# Nanobody substitutions against a prevent-host-death protein

The target is a bacterial prevent-host-death protein.

Target sequence: MNHLTFRQYDALESAIVHARRVAIFRRGTEYIVIPQRLRSANAREAVDVLHPTTGEEMTLFLDEIERLEVVAT

Starting nanobody, numbered sequentially along the chain: ELQLVESGGGLVQAGGSLTVSCAASGRTISDYNIGWSRQAPGKERELVAVIYSAGITLYADTVKGRFTISRDNAKNTLYLQMNSLKPEDTAMYYCAARPRGSPTILYWGQGTQVTVSG

Co-folded model of the target and the binder:
């Protein structure tokens, strides 16, 4: 596993399919977001996410994610 | 219905290499998260490697750097290249698939035995 376990990656994929919020911990910062899609480019894997209140999109690289948890709704 | 048939198992000396294959039929494997699990006698079944529908690959720490998972969508076939094999890699290797977003393995193959001696 690079930075995520099988369980964490499965949870991320499931959250995309079911439009669930996740808590992503990256470089000591927590992001509560709605993941949209996984993509890979050349050397890096990424997830595009939406801010749940503003709808603003941002990209988080999987190799920078420290922890991931599905947020109960 | 997705059907999975493993092949390529056998006896190999420690330090050797072996490729196991999983031929799929009935459905296109690229629509699934598909991978390999293994079970040694007296031990729990463990995930070894997965290639997700989106193409991202993950490995168990015990095989990272030694094993490579790949798929050939034209042949509808999944592969596991195993290098630097150790006696601890001895197990029945199962191909396993689930739909995206599903928490449960839906399809299993019957397995192919890999035995590493020495």
């Amino acid at each position: 596993m690079n930075h995520l376990t099988f369980r964490q990656y499965d949870a991320l994929e499931s959250a995309i399919v079911h439009a669930r919020r996740v808590a992503i911990f990256r470089r000591g910062t927590e992001y509560i977001v709605i993941p949209q899609r996984l993509r890979s480019a050349n050397a890096r894997e990424a997830v595009d996410v939406l801010h749940p209140t503003t709808g603003e999109e941002m990209t988080l690289f999987l190799d920078e994610i420290e922890r991931l948890e599905v947020v109960a709704t | 219905e997705l059907q999975l048939v493993e092949s390529g198992g056998g006896l190999v000396q420690a330090g050797g290499s072996l490729t196991v294959s999983c031929a799929a039929s009935g459905r296109t494997i690229s629509d699934y998260n598909i991978g390999w699990s293994r079970q040694a006698p007296g031990k729990e079944r463990e995930l070894v490697a997965v290639i997700y529908s989106a193409g991202i690959t993950l490995y168990a720490d015990t095989v990272k750097g030694r094993f490579t998972i790949s798929r050939d969508n034209a042949k509808n076939t999944l592969y596991l290249q195993m290098n630097s094999l150790k006696p601890e890699d001895t197990a029945m290797y199962y191909c396993a698939a689930r739909p995206r977003g599903s928490p449960t393995i839906l399809y299993w193959g019957q397995g192919t035995q890999v035995t590493v001696s020495g």

All structures and effects here come from computational prediction, and none is confirmed by experiment.

## p.Arg98Lys/p.Arg100Phe

The starting nanobody has no reliable placement on the target, so its CDR3 residues Arg98 and Arg100 have no assignable contacts. What happens when they become lysine and phenylalanine?

The modelled interaction gets much stronger, and this variant becomes the reference, the best design so far and the basis for further substitutions. Lys98 forms a salt bridge with target Asp10, while Phe100 rests against target Glu13, Ile16, Val17 and Leu38. This largely hydrophobic patch probably suits a phenyl ring better than a charged group, although the gain belongs to the pair.

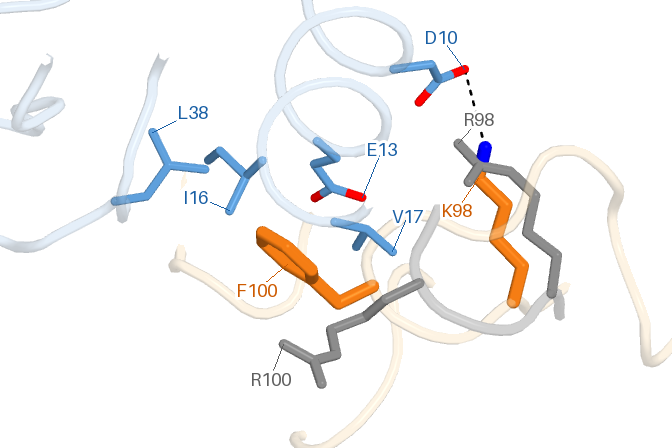
Substitutions p.Arg98Lys/p.Arg100Phe, with old side chains in gray, new ones in orange, and target Asp10, Glu13, Ile16, Val17 and Leu38 in blue. Dashes in these pictures mark polar contacts in a single prediction; the discussion ignores those that don't recur across predictions.

## p.Asn33Arg/p.Tyr52Met/p.Leu58Tyr

In CDR1, Asn33 hydrogen-bonds to target Glu13. In CDR2, Tyr52 lies against target Tyr9 and hydrogen-bonds to Asp10, while Leu58 contacts target Phe6 and Tyr9. How do arginine, methionine and tyrosine fare in their places?

They are computed to be strongly unfavorable, and the reference stays. No dependable complex emerges, so crowding by the larger residues at 33 and 58 is only a guess.

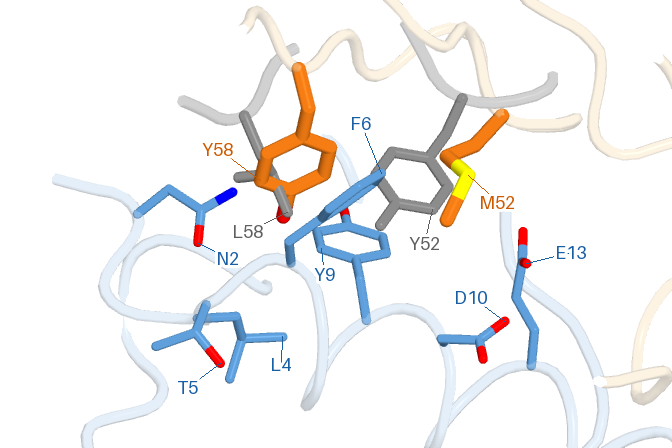
Substitutions p.Tyr52Met/p.Leu58Tyr with target Phe6, Tyr9, Asp10 and Glu13.

## p.Tyr59Trp/p.Phe100Tyr/p.Gly101Arg

Binder Tyr59 grazes target Phe6, Phe100 covers the hydrophobic patch, and the Gly101 backbone hydrogen-bonds to target Glu13. What does enlarging all three do?

It is predicted to impair binding severely, leaving the nanobody's position uncertain. One possibility is that the loop needs glycine's small size or flexibility to bring its backbone up to the target.

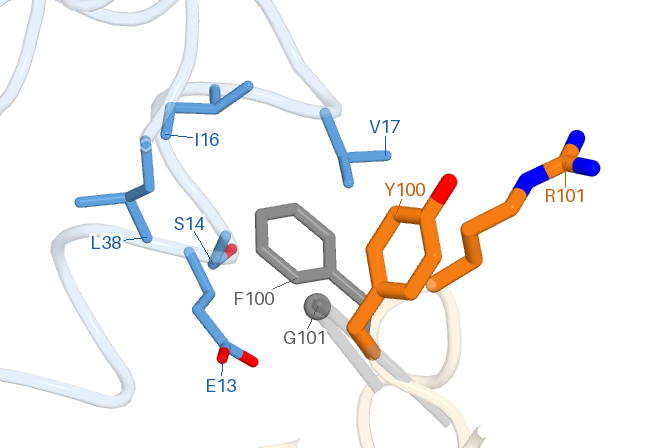
Substitutions p.Phe100Tyr/p.Gly101Arg, overlaid on the reference pose, with target Glu13, Ile16, Val17 and Leu38.

## p.Ala54Asn/p.Ile56His/p.Lys98Asn

Binder Ala54 lightly touches target Tyr9, Leu38, Ser40 and Glu45; Ile56 contacts target Tyr9; and Lys98 pairs with target Asp10. How does a polar, largely neutral set compare?

The modelled interaction gets far weaker, with no trustworthy arrangement. Asn98 cannot form a salt bridge, a plausible cost that cannot be separated from the CDR2 changes.

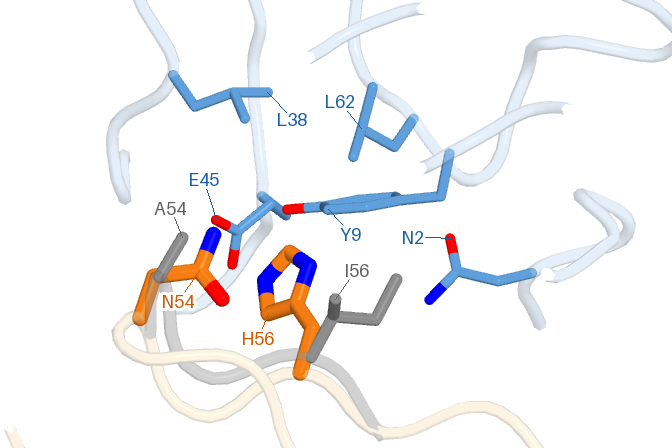
Substitutions p.Ala54Asn/p.Ile56His, overlaid on the reference pose, with target Tyr9, Leu38 and Glu45.

## p.Asn33Gly/p.Tyr52His/p.Tyr59Phe

Binder Asn33 and Tyr52 reach Tyr9, Asp10 and Glu13 on the target helix, and Tyr59 brushes target Phe6. What follows from shrinking each side chain?

A large loss of binding is predicted, and the complex is no longer well defined. The smaller residues at 33 and 52 may cover the helix less well.

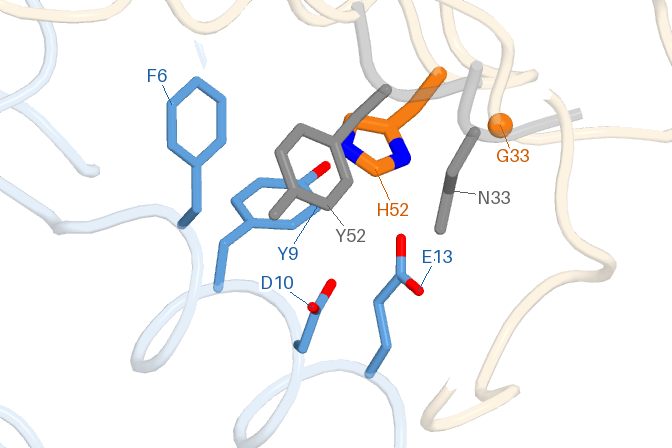
Substitutions p.Asn33Gly/p.Tyr52His with target Phe6, Tyr9, Asp10 and Glu13.

## p.Leu58Met/p.Phe100His

Binder Leu58 sits against target Phe6 and Tyr9, and Phe100 against the patch around target Ile16. What is the effect of methionine and histidine?

The pair is computed to be highly unfavorable and yields no reliable placement. Histidine keeps a ring at 100, but a smaller, more polar one that may match the patch poorly.

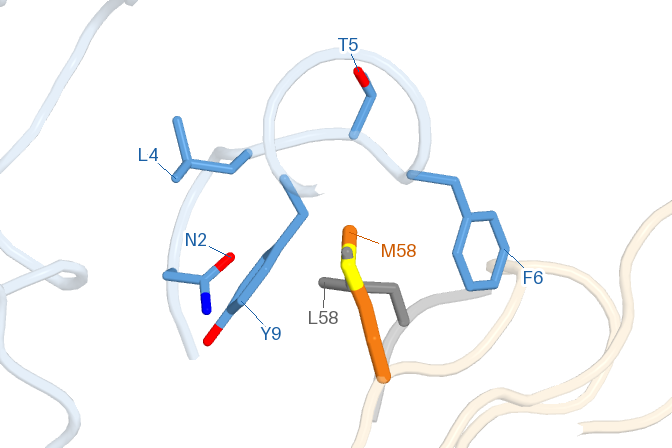
Substitution p.Leu58Met with target Leu4, Thr5, Phe6 and Tyr9.

## p.Ala54Tyr/p.Gly101Ser

Binder Ala54 only skims the target, and Gly101 reaches target Glu13 through its backbone. How does adding bulk at both positions turn out?

The modelled interaction weakens sharply, leaving no credible contacts to inspect. Tyrosine might be too large, or serine might alter the CDR3 backbone.

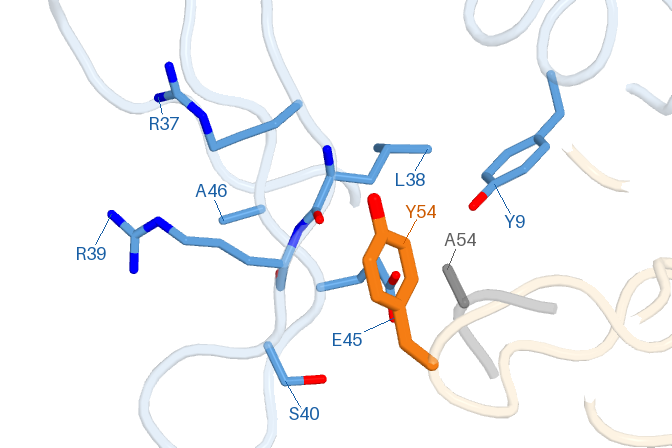
Substitution p.Ala54Tyr, overlaid on the reference pose, with target Tyr9, Leu38, Arg39 and Glu45.

## p.Tyr59Val/p.Phe100Arg/p.Gly101Asn

Binder Tyr59 lies at the edge of target Phe6, while Phe100 and Gly101 both meet target Glu13. What do valine, arginine and asparagine bring?

This round is predicted to impair binding greatly. Like the starting design, the variant has Arg100 and no settled position, which is consistent with an important role for Phe100.

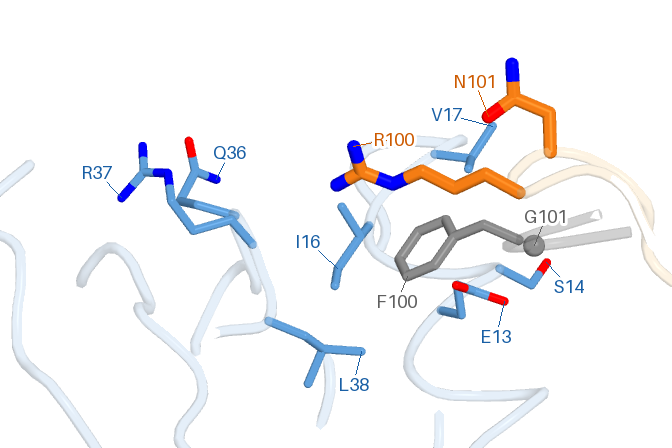
Substitutions p.Phe100Arg/p.Gly101Asn with target Glu13, Ile16, Val17 and Leu38.

## p.Val50Leu/p.Tyr52Val/p.Phe100Ser

Binder Val50 contacts target Phe6, Tyr52 meets target Tyr9 and Asp10, and Phe100 occupies the hydrophobic patch. What if the first grows and the others lose their rings?

The combination is computed to be very unfavorable. The prediction offers no firm geometry, but lost aromatic packing is a reasonable suspect.

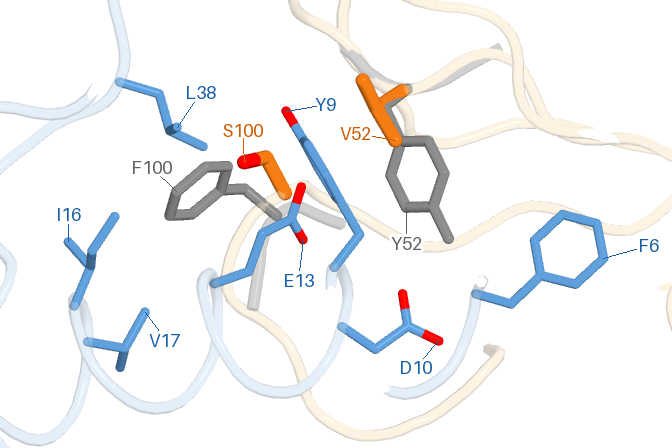
Substitutions p.Tyr52Val/p.Phe100Ser, overlaid on the reference pose, with target Tyr9, Asp10, Ile16 and Val17.

## p.Val50Ile/p.Tyr52Phe

Binder Val50, beside target Phe6, gains a carbon, and Tyr52, beside target Tyr9 and Asp10, loses its hydroxyl. How does the interface respond?

The modelled interaction gets much weaker and the placement becomes unreliable. No contacts are available to explain so large an effect from such conservative substitutions.

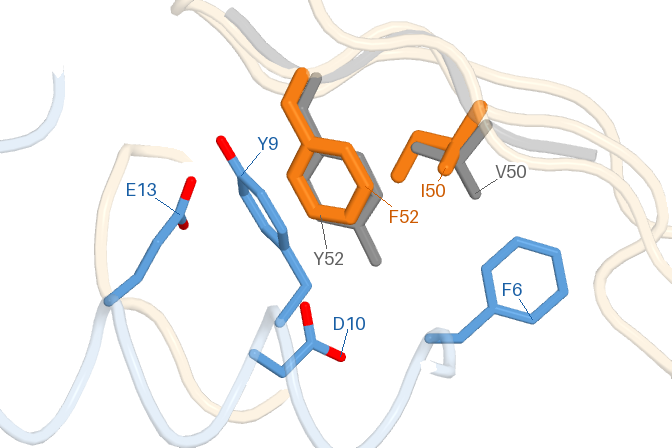
Substitutions p.Val50Ile/p.Tyr52Phe with target Phe6, Tyr9, Asp10 and Glu13.

## p.Ala54Leu/p.Ile56Phe

Binder Ala54 makes glancing contact with target Tyr9, Leu38, Ser40 and Glu45, and Ile56 leans on target Tyr9. What comes of larger hydrophobic residues here?

They are predicted to improve binding, and both enter the reference. Leu54 packs against target Leu38 and Arg39, and Phe56 against target Tyr9 and Glu45. Fuller coverage of the target's strands probably outweighs the accompanying loss of the hydrogen bond between binder Tyr52 and target Asp10.

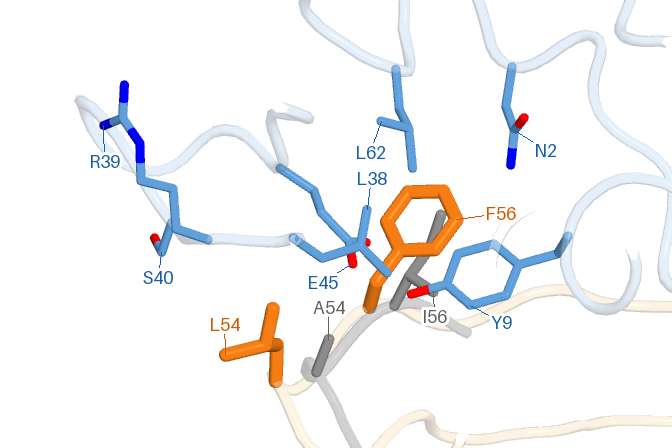
Substitutions p.Ala54Leu/p.Ile56Phe with target Tyr9, Leu38, Arg39 and Glu45.

## p.Asn33Asp/p.Phe56Ile/p.Phe100Arg

Binder Asn33 hydrogen-bonds to target Glu13, Phe56 touches target Tyr9 and Glu45, and Phe100 spans the hydrophobic patch. What happens with aspartate at 33 and the starting residues at 56 and 100?

The set is computed to be strongly unfavorable and is dropped. Asp33 sits near the like charges of target Asp10 and Glu13. Ile56 keeps the same partners, and binder Tyr52 touches and hydrogen-bonds to target Asp10. Arg100, however, retains only target Glu13, so uncovering Ile16, Val17 and Leu38 is a likely cost.

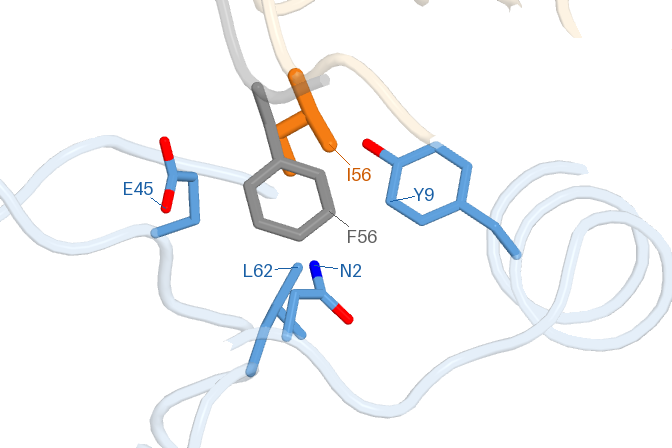
Substitution p.Phe56Ile with target Tyr9 and Glu45.

## p.Asn33Tyr/p.Tyr52Asp/p.Leu58Asn

Binder Asn33 bonds to target Glu13, Tyr52 rests on target Tyr9, and Leu58 meets target Phe6 and Tyr9. How do tyrosine, aspartate and asparagine perform?

They are predicted to impair binding heavily, with no convincing complex. Asp52 may hurt by removing a ring, as could the added bulk at 33.

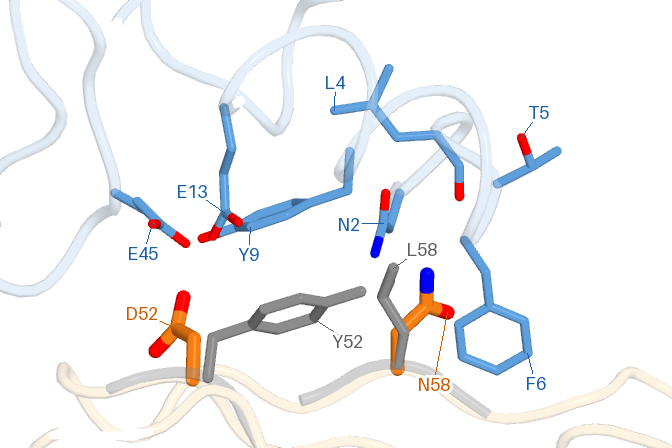
Substitutions p.Tyr52Asp/p.Leu58Asn, overlaid on the reference pose, with target Leu4, Phe6, Tyr9 and Glu13.

## p.Asn33Asp/p.Leu58Asn/p.Leu106Asp

Binder Asn33 still engages target Glu13, and Leu58 target Phe6 and Tyr9, while Leu106 in CDR3 has no consistent target contact. What results from two aspartates and an asparagine?

The modelled interaction gets stronger, and all three are carried forward. Asn58 hydrogen-bonds to the backbone of target Leu4 while staying against Phe6. Asp33 lies near the negative charges of target Asp10 and Glu13, and Asp106 finds no lasting partner. The new hydrogen bond may supply the gain, but no substitution is isolated, and the contacts show no benefit from either aspartate.

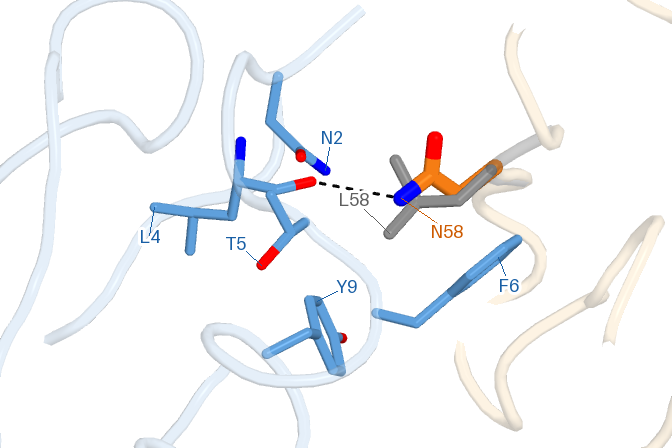
Substitution p.Leu58Asn with target Leu4, Thr5, Phe6 and Tyr9.

## p.Asn58Phe/p.Tyr59Met/p.Gly101Ser

Binder Asn58 engages target Leu4 and Phe6, Tyr59 just reaches target Phe6, and Gly101 bonds to target Glu13. Where do phenylalanine, methionine and serine lead?

This round is computed to be highly unfavorable, so the reference holds. The variant cannot be placed with confidence. Phe58 lacks a hydrogen-bonding side chain, and replacing Gly101 may again disturb CDR3.

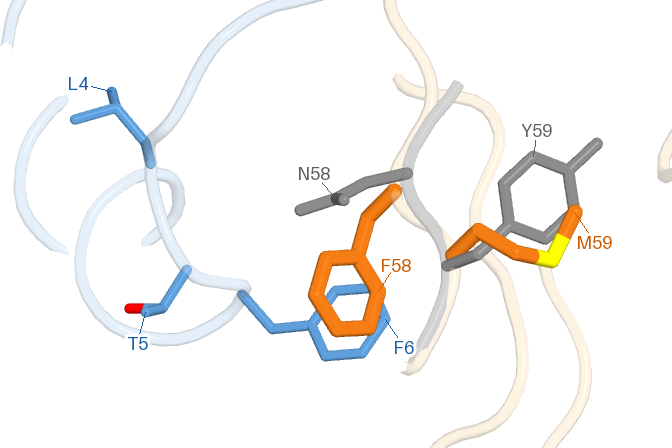
Substitutions p.Asn58Phe/p.Tyr59Met, overlaid on the reference pose, with target Leu4, Thr5 and Phe6.

## p.Asp33Asn/p.Phe56Ile

Binder Asp33 faces target Asp10 and Glu13, and in the current reference Phe56 lies across target Ser40, Ala43, Arg44 and Glu45. What does restoring both starting residues do?

It is predicted to impair binding substantially. Asn33 recovers its hydrogen bond to target Glu13 and Leu54 gains contact with target Glu45, but Ile56 reaches only Glu45. The broad footprint of Phe56 seems to matter more than relieving the like charges.

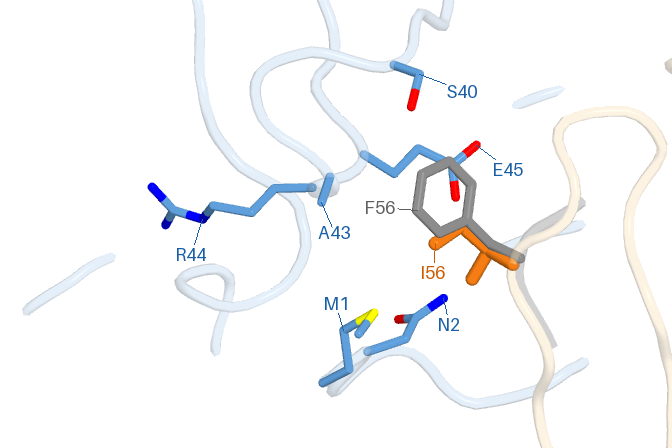
Substitution p.Phe56Ile with target Ser40, Ala43, Arg44 and Glu45.

## p.Leu54Ser/p.Asn58Met

Binder Leu54 contacts target Leu38 and Arg39, and Asn58 meets target Leu4 and Phe6. What if the hydrophobic position turns polar and the polar one hydrophobic?

The modelled interaction gets far weaker. Ser54 hydrogen-bonds to target Tyr9, and Met58 lies along target Leu4, Thr5, Phe6 and Tyr9 without the backbone bond. Binder Phe56 gains target Tyr9 but loses Ser40, Ala43 and Arg44. The new contacts apparently fail to repay the lost bond and strand packing.

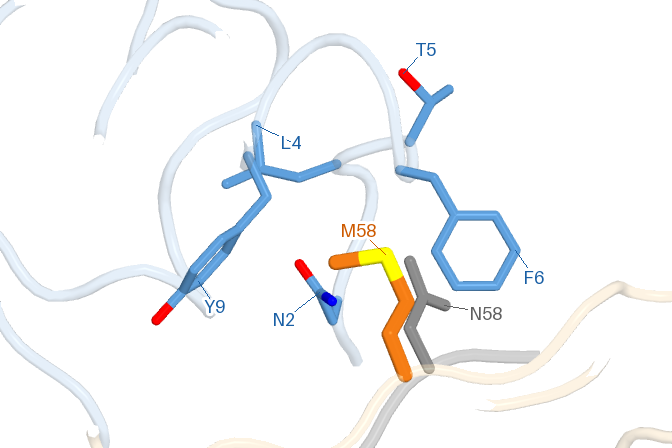
Substitution p.Asn58Met with target Leu4, Thr5, Phe6 and Tyr9.

## p.Ile34Met/p.Phe100Tyr

Ile34 in CDR1 has no persistent target contact, whereas Phe100 touches target Glu13, Ile16, Val17 and Leu38. How do methionine and tyrosine compare?

The pair is computed to be unfavorable and is not kept. Met34 likewise makes no steady contact, and Tyr100 loses target Ile16 while keeping the rest. Its hydroxyl may fit the hydrophobic patch poorly, though Met34 could act indirectly.

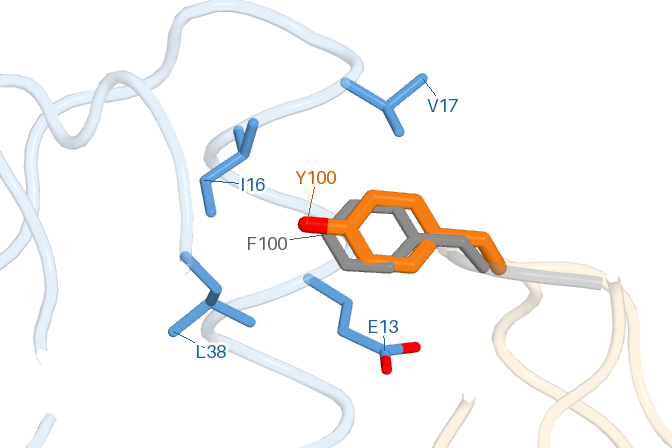
Substitution p.Phe100Tyr with target Glu13, Ile16, Val17 and Leu38.

## The final design and what the target wants

The best design carries p.Asn33Asp/p.Ala54Leu/p.Ile56Phe/p.Leu58Asn/p.Arg98Lys/p.Arg100Phe/p.Leu106Asp. Its modelled interaction is far stronger than that of the starting nanobody, and its interface is predicted with moderate confidence.

Final sequence: ELQLVESGGGLVQAGGSLTVSCAASGRTISDYDIGWSRQAPGKERELVAVIYSLGFTNYADTVKGRFTISRDNAKNTLYLQMNSLKPEDTAMYYCAAKPFGSPTIDYWGQGTQVTVSG

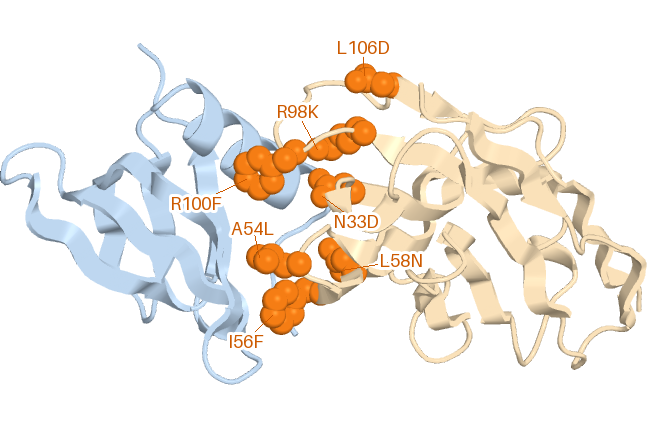
The whole final complex, with the target pale blue, the binder pale orange and side chains that differ from the start as orange spheres.

Because substitutions always come in groups here, preferences at single positions are inferences. In CDR3, the predictions favor a nonpolar ring at 100 over target Ile16, Val17 and Leu38, and lysine at 98, which ends up in salt bridges with target Asp10 and Glu13. Glycine at 101 offers its backbone to that same Glu13.

In CDR2, they favor leucine at 54 against target Leu38 and Arg39, phenylalanine at 56 across target Ser40, Ala43, Arg44 and Glu45, and a small amide at 58 for the backbone of target Leu4. Binder Tyr52 covers target Tyr9, while Val50 and framework Leu47 cover target Phe6. Binder Asp33 and Asp106 appear tolerated, with no demonstrated benefit of their own.

The predictions argue against polar or charged residues at 100, any side chain at 101, replacing Val50 or Tyr52, and giving up packing at 54 or 56 in exchange for a hydrogen bond.